The target was a Rhodobacterales protein annotated as polyketide cyclase / dehydrase and lipid transport.

Target sequence: MASRILTSEWRVPGTVEEVVDVLGDAEALTDWWGDVYLSVEILKDGDEKGVGRVVAFHSRGKLPHTLRWQGEVISVQDDGWTIRASGDLEGQGVWTFAQEGDVAVARYVWTVDVERPWMRIMAPLLWPVFIANHKWAMARGEEGLRRELVRRRSG

Starting minibinder: SELLRRYLYRILPGFEKAEPILRRRAEERARKNPDSGEAQARIQRELEEDLADMNAFAAFVRRLLQ

Structure prediction before any mutation:
Amino acid sequence: MASRILTSEWRVPGTVEEVVDVLGDAEALTDWWGDVYLSVEILKDGDEKGVGRVVAFHSRGKLPHTLRWQGEVISVQDDGWTIRASGDLEGQGVWTFAQEGDVAVARYVWTVDVERPWMRIMAPLLWPVFIANHKWAMARGEEGLRRELVRRRSG
Amino acid sequence: SELLRRYLYRILPGFEKAEPILRRRAEERARKNPDSGEAQARIQRELEEDLADMNAFAAFVRRLLQ
Repeated sequence: MASRILTSEWRVPGTVEEVVDVLGDAEALTDWWGDVYLSVEILKDGDEKGVGRVVAFHSRGKLPHTLRWQGEVISVQDDGWTIRASGDLEGQGVWTFAQEGDVAVARYVWTVDVERPWMRIMAPLLWPVFIANHKWAMARGEEGLRRELVRRRSG
Repeated sequence: SELLRRYLYRILPGFEKAEPILRRRAEERARKNPDSGEAQARIQRELEEDLADMNAFAAFVRRLLQ
């Protein structure tokens, strides 16, 4: 079973604190990242730092299927956090954040495999499609985040 | 683009080849539970759902090639 590593970098005007607040507001994902997130449900609260929080996602891309999966925060570092994914997607995501002047830089490293039986068989042939779909979803997220930060500042 | 069309033509036979693999794996799972009607029914349902999902994706690919 070969997982793929997919890296994205978001660069948005704002502070890391603002970005972290938006990303941590899981139920708002359907508002600002609604191209991808069809529904979001918090299944478990985490501890004071957020470790152990479990969120259920129903998500889409440009392909005809949707995915149902869960993300659990398994660790929180000074500069980010790690999510374990399970369900239709299996793997982990690592968010890291840095402030560069007036720009917040968010990096996401997604290490993932698909779990539907037909997708596992076809994955060697379909990875270019899955990668393109992931890049599309992340691009929608960066643009959505920029708009959401402006919206929250305006009030 | 011509590169996208060539790629899509290359993956289409994969869907046809995957179906007998999925059916064989389901049959193997069923043989391991010969006395459980519920397990047999669940295995068949999961297979049918997986094949339907794959076939919808294959239809999408074929539409892109038209």

All structures and binding changes described here were predicted by computation, not observed in experiments.

The first step was E19D/E49R, at two binder glutamates, in helices 1 and 2 respectively, that had no steady contact with the target. This variant was predicted to bind better and became the incumbent. D19 remained out of contact, whereas R49 formed a salt bridge with target D88 and lay against target R116, although this put it near the positive charges of both R116 and R68. Binder D50 also gained a salt bridge to R116. Position 49 was the likelier source of the gain, but neither change was tested alone.

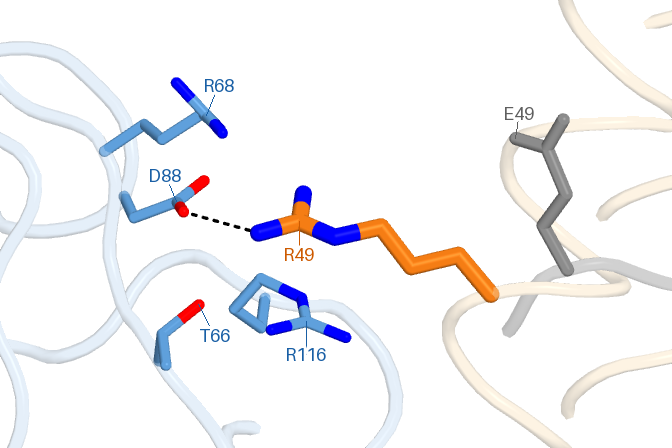
E49R beside target T66, R68, D88 and R116, with the old side chain gray, the new one orange and target residues blue. Throughout, dashed lines are the polar contacts of just the one model drawn; the text goes by what most predictions agree on, which may be fewer bonds.

A39M/Q40R replaced two helix 2 residues that made no lasting contact with the target. The computed verdict was neutral, and the incumbent stayed. Neither new side chain reached the target, so the added hydrophobic surface and positive charge presumably had no partner.

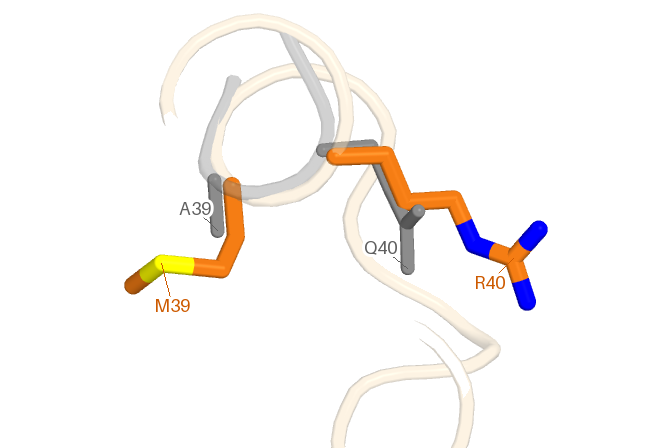
A39M/Q40R, with no target residue near enough to draw.

D53G removed a helix 2 aspartate that touched target H65 and W118 and formed a salt bridge with target R116. It decreased the predicted affinity and was dropped. Glycine only grazed W118, and the binder shifted, bringing its L4 and L8 against target V129 while its R49 lost the bridge to D88. The missing carboxylate probably mattered, and glycine also tends to destabilize helices.

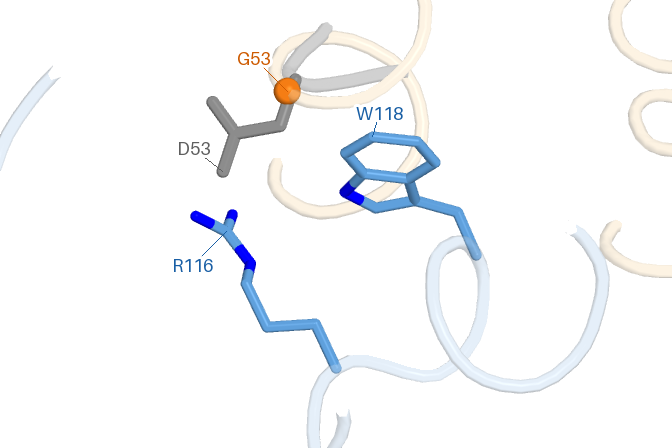
D53G near target R116 and W118, with the old binder superimposed on the new pose.

D50N/D53S neutralized both binder aspartates that paired with target R116. D50 had also touched target P117 and W118 and hydrogen-bonded to the W118 backbone. The change amounted to a predicted loss and was not kept. N50 preserved the P117 and W118 contacts, and S53 hydrogen-bonded to R116 and W118, but the salt bridges were gone and the pose moved again. Neutral hydrogen bonds appeared to be a poor substitute for charge pairing with this arginine.

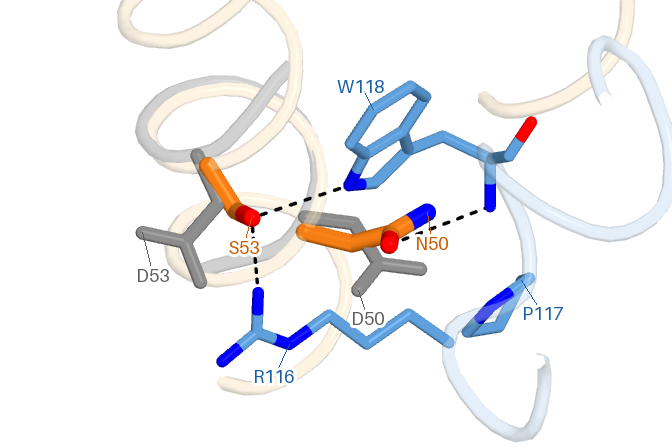
D50N/D53S near target R116, P117 and W118, with the old binder superimposed on the new pose.

L22D put a carboxylate in place of a helix 1 leucine that nestled against target P117, W118 and I121. Under this variant, the modelled interaction was strongly disfavoured, and the incumbent stood. The binder could no longer be placed reliably on the target. Burying a charge among these nonpolar side chains would mean stripping away its water with little in return, which likely explained the result.

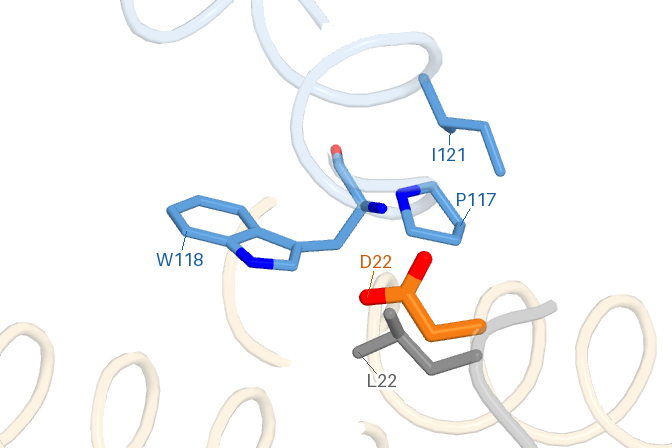
L22D with target P117, W118 and I121.

F15I/D53T altered a helix 1 phenylalanine resting on target M122, along with the aspartate that paired with target R116. The prediction was a large loss, and the pair was discarded. I15 still touched M122, and T53 hydrogen-bonded to R116 and touched W118, but the binder moved, separating its I11 from target L126 and its D50 from target P117. The lost charge at 53 fitted the earlier results, although the isoleucine may have added to the damage.

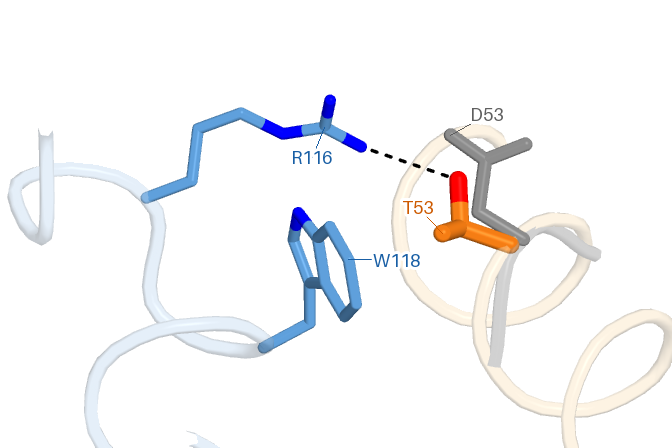
D53T near target R116 and W118, with the old binder superimposed on the new pose.

F57L shortened a helix 2 side chain that contacted target L63, W118, L126 and V129. Introducing it increased the predicted affinity, and the variant became the incumbent. Leucine kept L63 and W118 and picked up target P64, while giving up L126 and V129. The contacts alone did not explain the gain, but a smaller, nonaromatic side chain may have fitted more comfortably between the target's loop and W118.

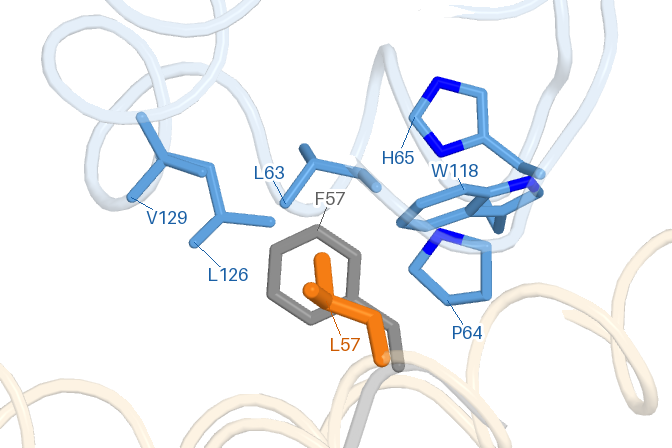
F57L among target L63, P64, H65, W118, L126 and V129.

R25K/D50E made two charge-preserving swaps. Binder R25, in helix 1, had leaned on target I121, and D50 had engaged target R116, P117 and W118. The pair made little difference to predicted binding and was not adopted. K25 scarcely reached I121, while E50 retained both the salt bridge to R116 and the hydrogen bond to the W118 backbone. This suggested that position 50 could accommodate either acid.

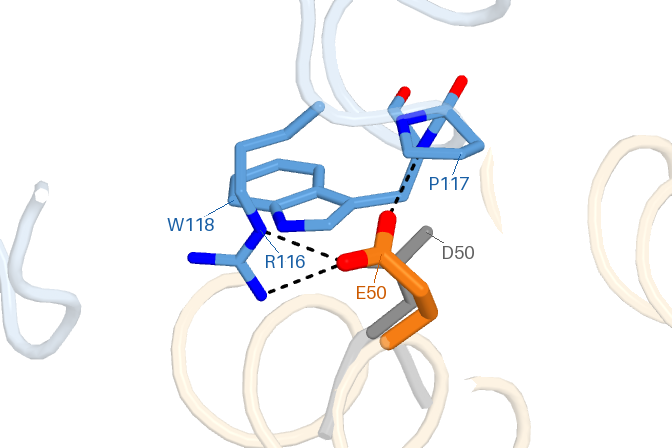
D50E with target R116, P117 and W118.

L57G/F60Y changed the binder leucine lying against target L63, P64 and W118, and a phenylalanine one turn along that touched L63. Binding was predicted to be much weaker under this variant, so it was set aside. No dependable arrangement of the complex emerged. Glycine would be expected to leave a cavity and loosen the helix, though the tyrosine's share of the loss could not be separated.

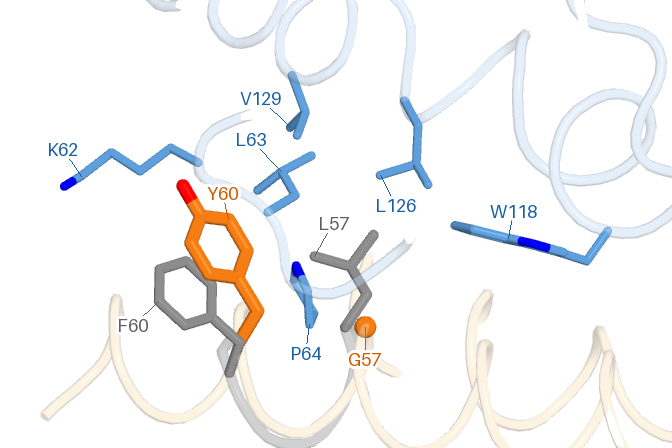
L57G/F60Y, superimposed on the earlier design's pose, with target K62, L63, P64, W118, L126 and V129.

Y7F/A56F involved both helices. Binder Y7 had hydrogen-bonded to the backbone of target L125 and touched P128 and V129, while binder A56 sat against target P64. The computed verdict was a large loss, leaving the incumbent in place. The binder's position became uncertain. Phenylalanine lacks the hydroxyl for the bond at position 7, and a bulky ring at 56 could have crowded P64; either or both may have been responsible.

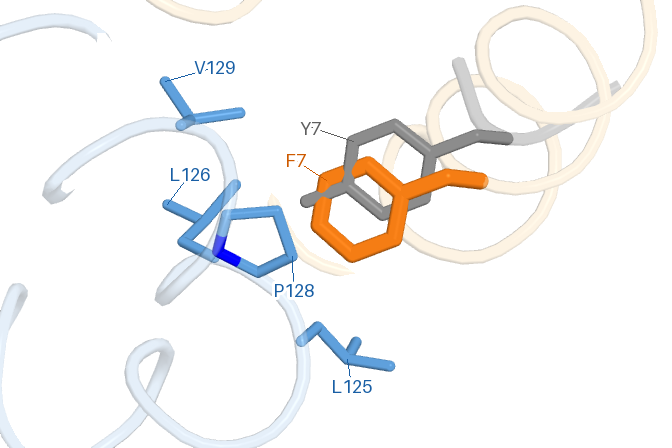
Y7F, superimposed on the earlier design's pose, with target L125, L126, P128 and V129.

R49H/F60M changed two helix 2 residues. R49 had bridged to target D88, hydrogen-bonded to the backbone of target T66 and touched R116, while sitting near the like charges of R68 and R116. F60 had touched target L63. Introducing the pair raised the predicted affinity, and it became the incumbent. H49 kept only the R116 contact, M60 settled against target P64, and binder L57 lost touch with L63. A largely neutral histidine may have relieved enough repulsion to outweigh the lost bonds, but the flexible methionine could also have contributed.

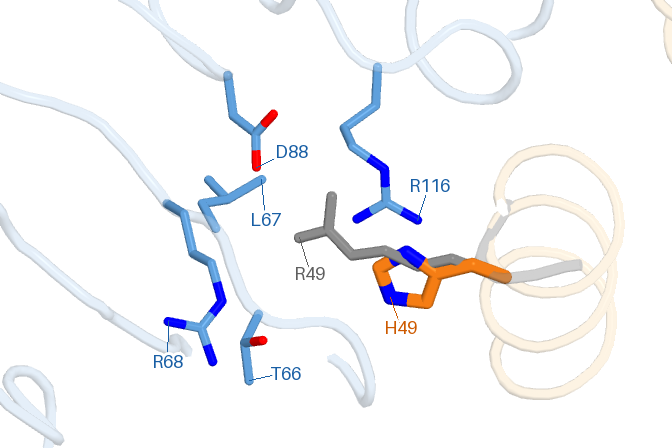
R49H with target T66, L67, R68, D88 and R116.

Y7H/L57Y replaced the binder tyrosine that held target L125, P128 and V129, and the leucine that now touched target P64, W118 and L126. The result was a severe predicted loss, and neither change was kept. H7 maintained the backbone hydrogen bond but left P128 and V129, and binder I11 lost its contact with L125. Y57 kept leucine's partners and added L63. The hydrogen bond alone may have been insufficient at 7, and a large ring may have been awkward at 57, as the F57L result had suggested.

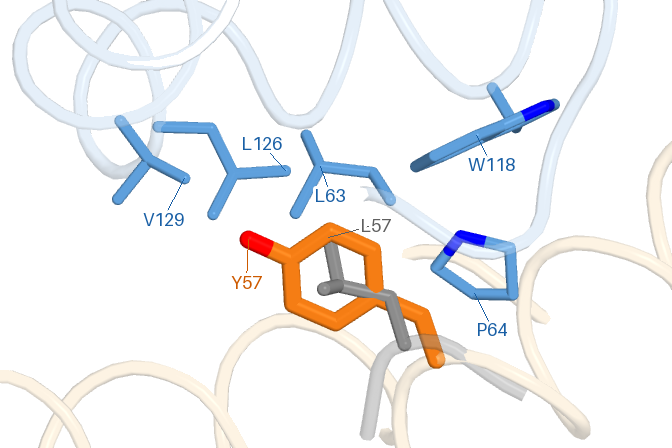
L57Y among target L63, P64, W118, L126 and V129.

E38R/Q40R placed arginines at two helix 2 positions with no steady target contact. Under this variant, the modelled interaction was essentially unaffected, and the incumbent remained. Neither arginine found a partner, so the extra positive charge was probably too distant to matter.

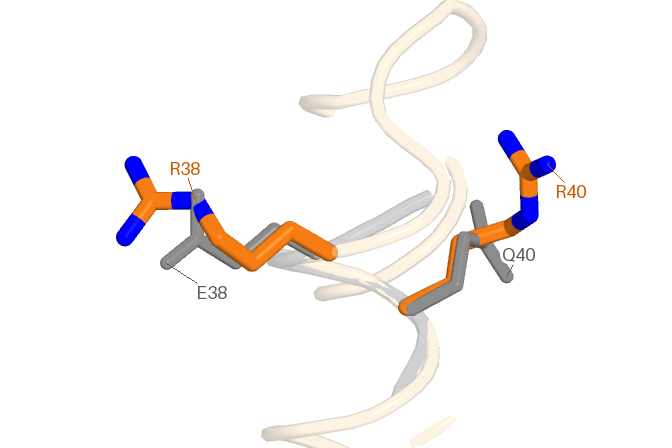
E38R/Q40R, with no target residue close enough to appear.

Y7L altered only the helix 1 tyrosine, with its hydrogen bond to target L125 and its contacts with P128 and V129. It was computed to be a loss and was rejected. Leucine touched only P128, and binder F15 drew away from target L126. Together with the phenylalanine and histidine variants, this suggested that the site favoured tyrosine's combination of a broad ring and a hydrogen-bond donor.

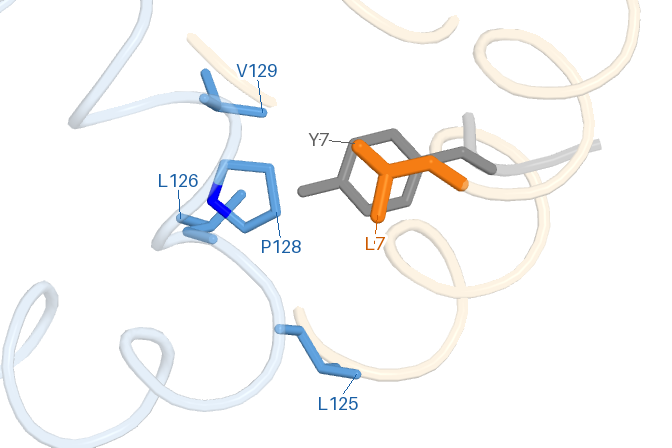
Y7L with target L125, L126, P128 and V129.

F15L/L57V reduced two hydrophobic binder residues, F15 against target M122 and L126, and L57 against target P64, W118 and L126. The pair lowered the predicted affinity and was not carried forward. Both new side chains lost L126 while keeping their other partners. New contacts elsewhere, including binder R10 with target L125, evidently did not compensate. Leaving L126 less covered was a plausible cause, although L57 had once brought a gain without touching it.

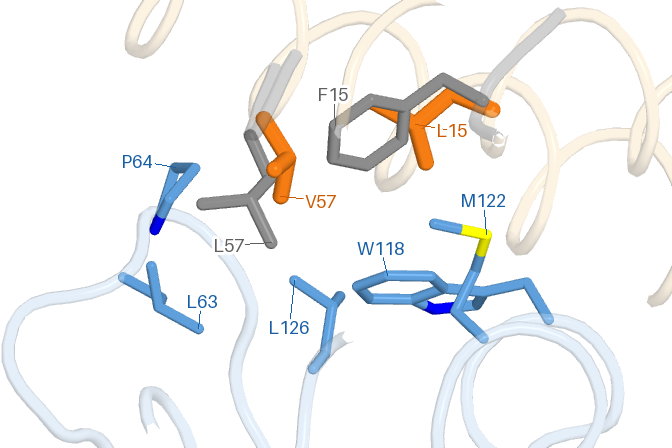
F15L/L57V with target L63, P64, W118, M122 and L126.

L57M exchanged the binder leucine against target P64, W118 and L126 for a more flexible residue of similar size. Predicted binding hardly moved, and leucine was retained. Methionine kept P64 and W118 and traded L126 for L63, which binder M60 also reached. Medium size and nonpolar character seemed more important here than the exact set of partners.

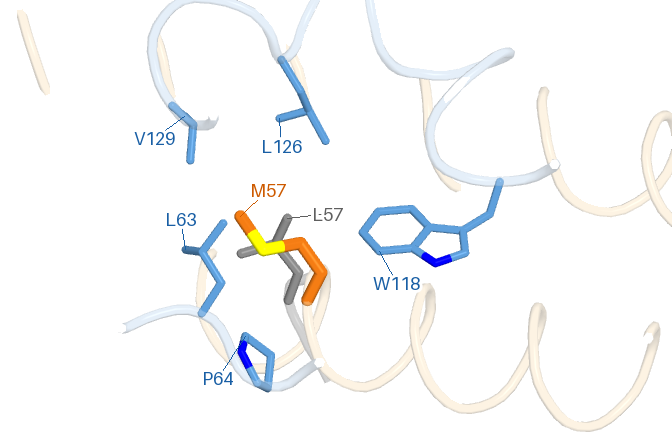
L57M among target L63, P64, W118, L126 and V129.

I21A/M54Q trimmed a helix 1 isoleucine that touched target I121 and made polar a helix 2 methionine that touched target W118. The interaction was predicted to be strongly disfavoured, and the incumbent stood. No trustworthy placement of the binder was found. Both changes took hydrophobic cover from the same target helix, a likely cause, but their separate effects were unknown.

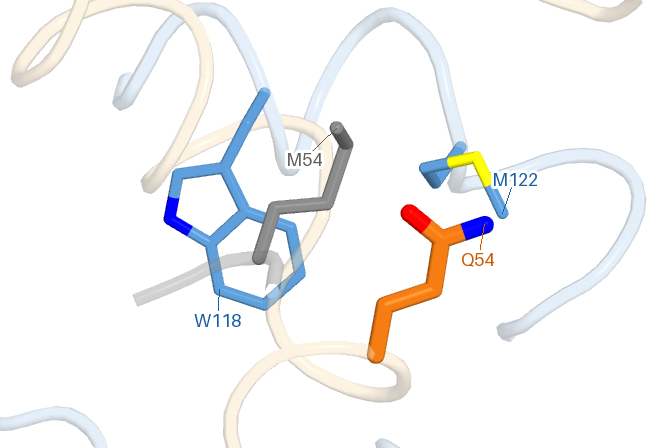
M54Q, superimposed on the earlier design's pose, with target W118 and M122.

The best design overall carried E19D/E49H/F57L/F60M relative to the start. It was predicted to bind far better than the starting minibinder, with a confidently modelled interface.

Final sequence: SELLRRYLYRILPGFEKADPILRRRAEERARKNPDSGEAQARIQRELEHDLADMNALAAMVRRLLQ

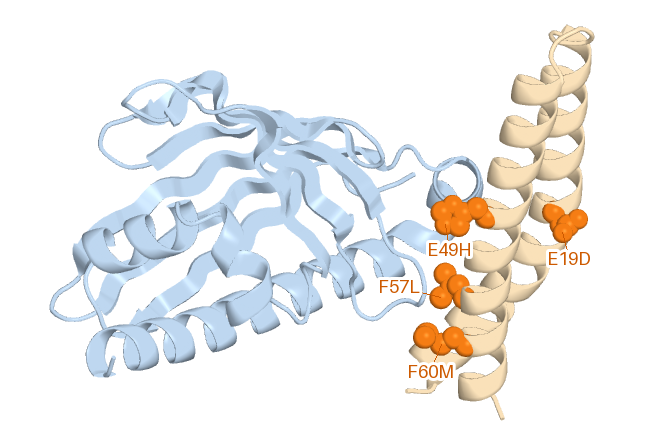
The whole final complex, with the target pale blue, the binder pale orange and side chains that differ from the start as orange spheres.

Taken together, the predictions favoured a hydrophobic binder face covering target P117, W118, I121, M122, L125 and L126. Binder I11, F15, A18, I21, L22 and M54 supplied much of it, with the clearest single-change evidence for L22. Position 57 did best with a medium nonpolar side chain, leucine or methionine, while A56 and M60 lay against target P64. At one edge, tyrosine was preferred at binder position 7, bonding to the L125 backbone and covering P128 and V129. At the other, target R116 was best met by aspartate at binder position 53 and either acid at 50, with histidine at 49 favoured in combination with M60.

The predictions argued against burying a charge at 22, removing the acid at 53, replacing Y7, or putting glycine or an aromatic ring at 57. Paired changes also cautioned against shrinking 15 or 21, enlarging 56 and making 54 polar. The changes tried at 38, 39 and 40, away from the target, offered no predicted benefit.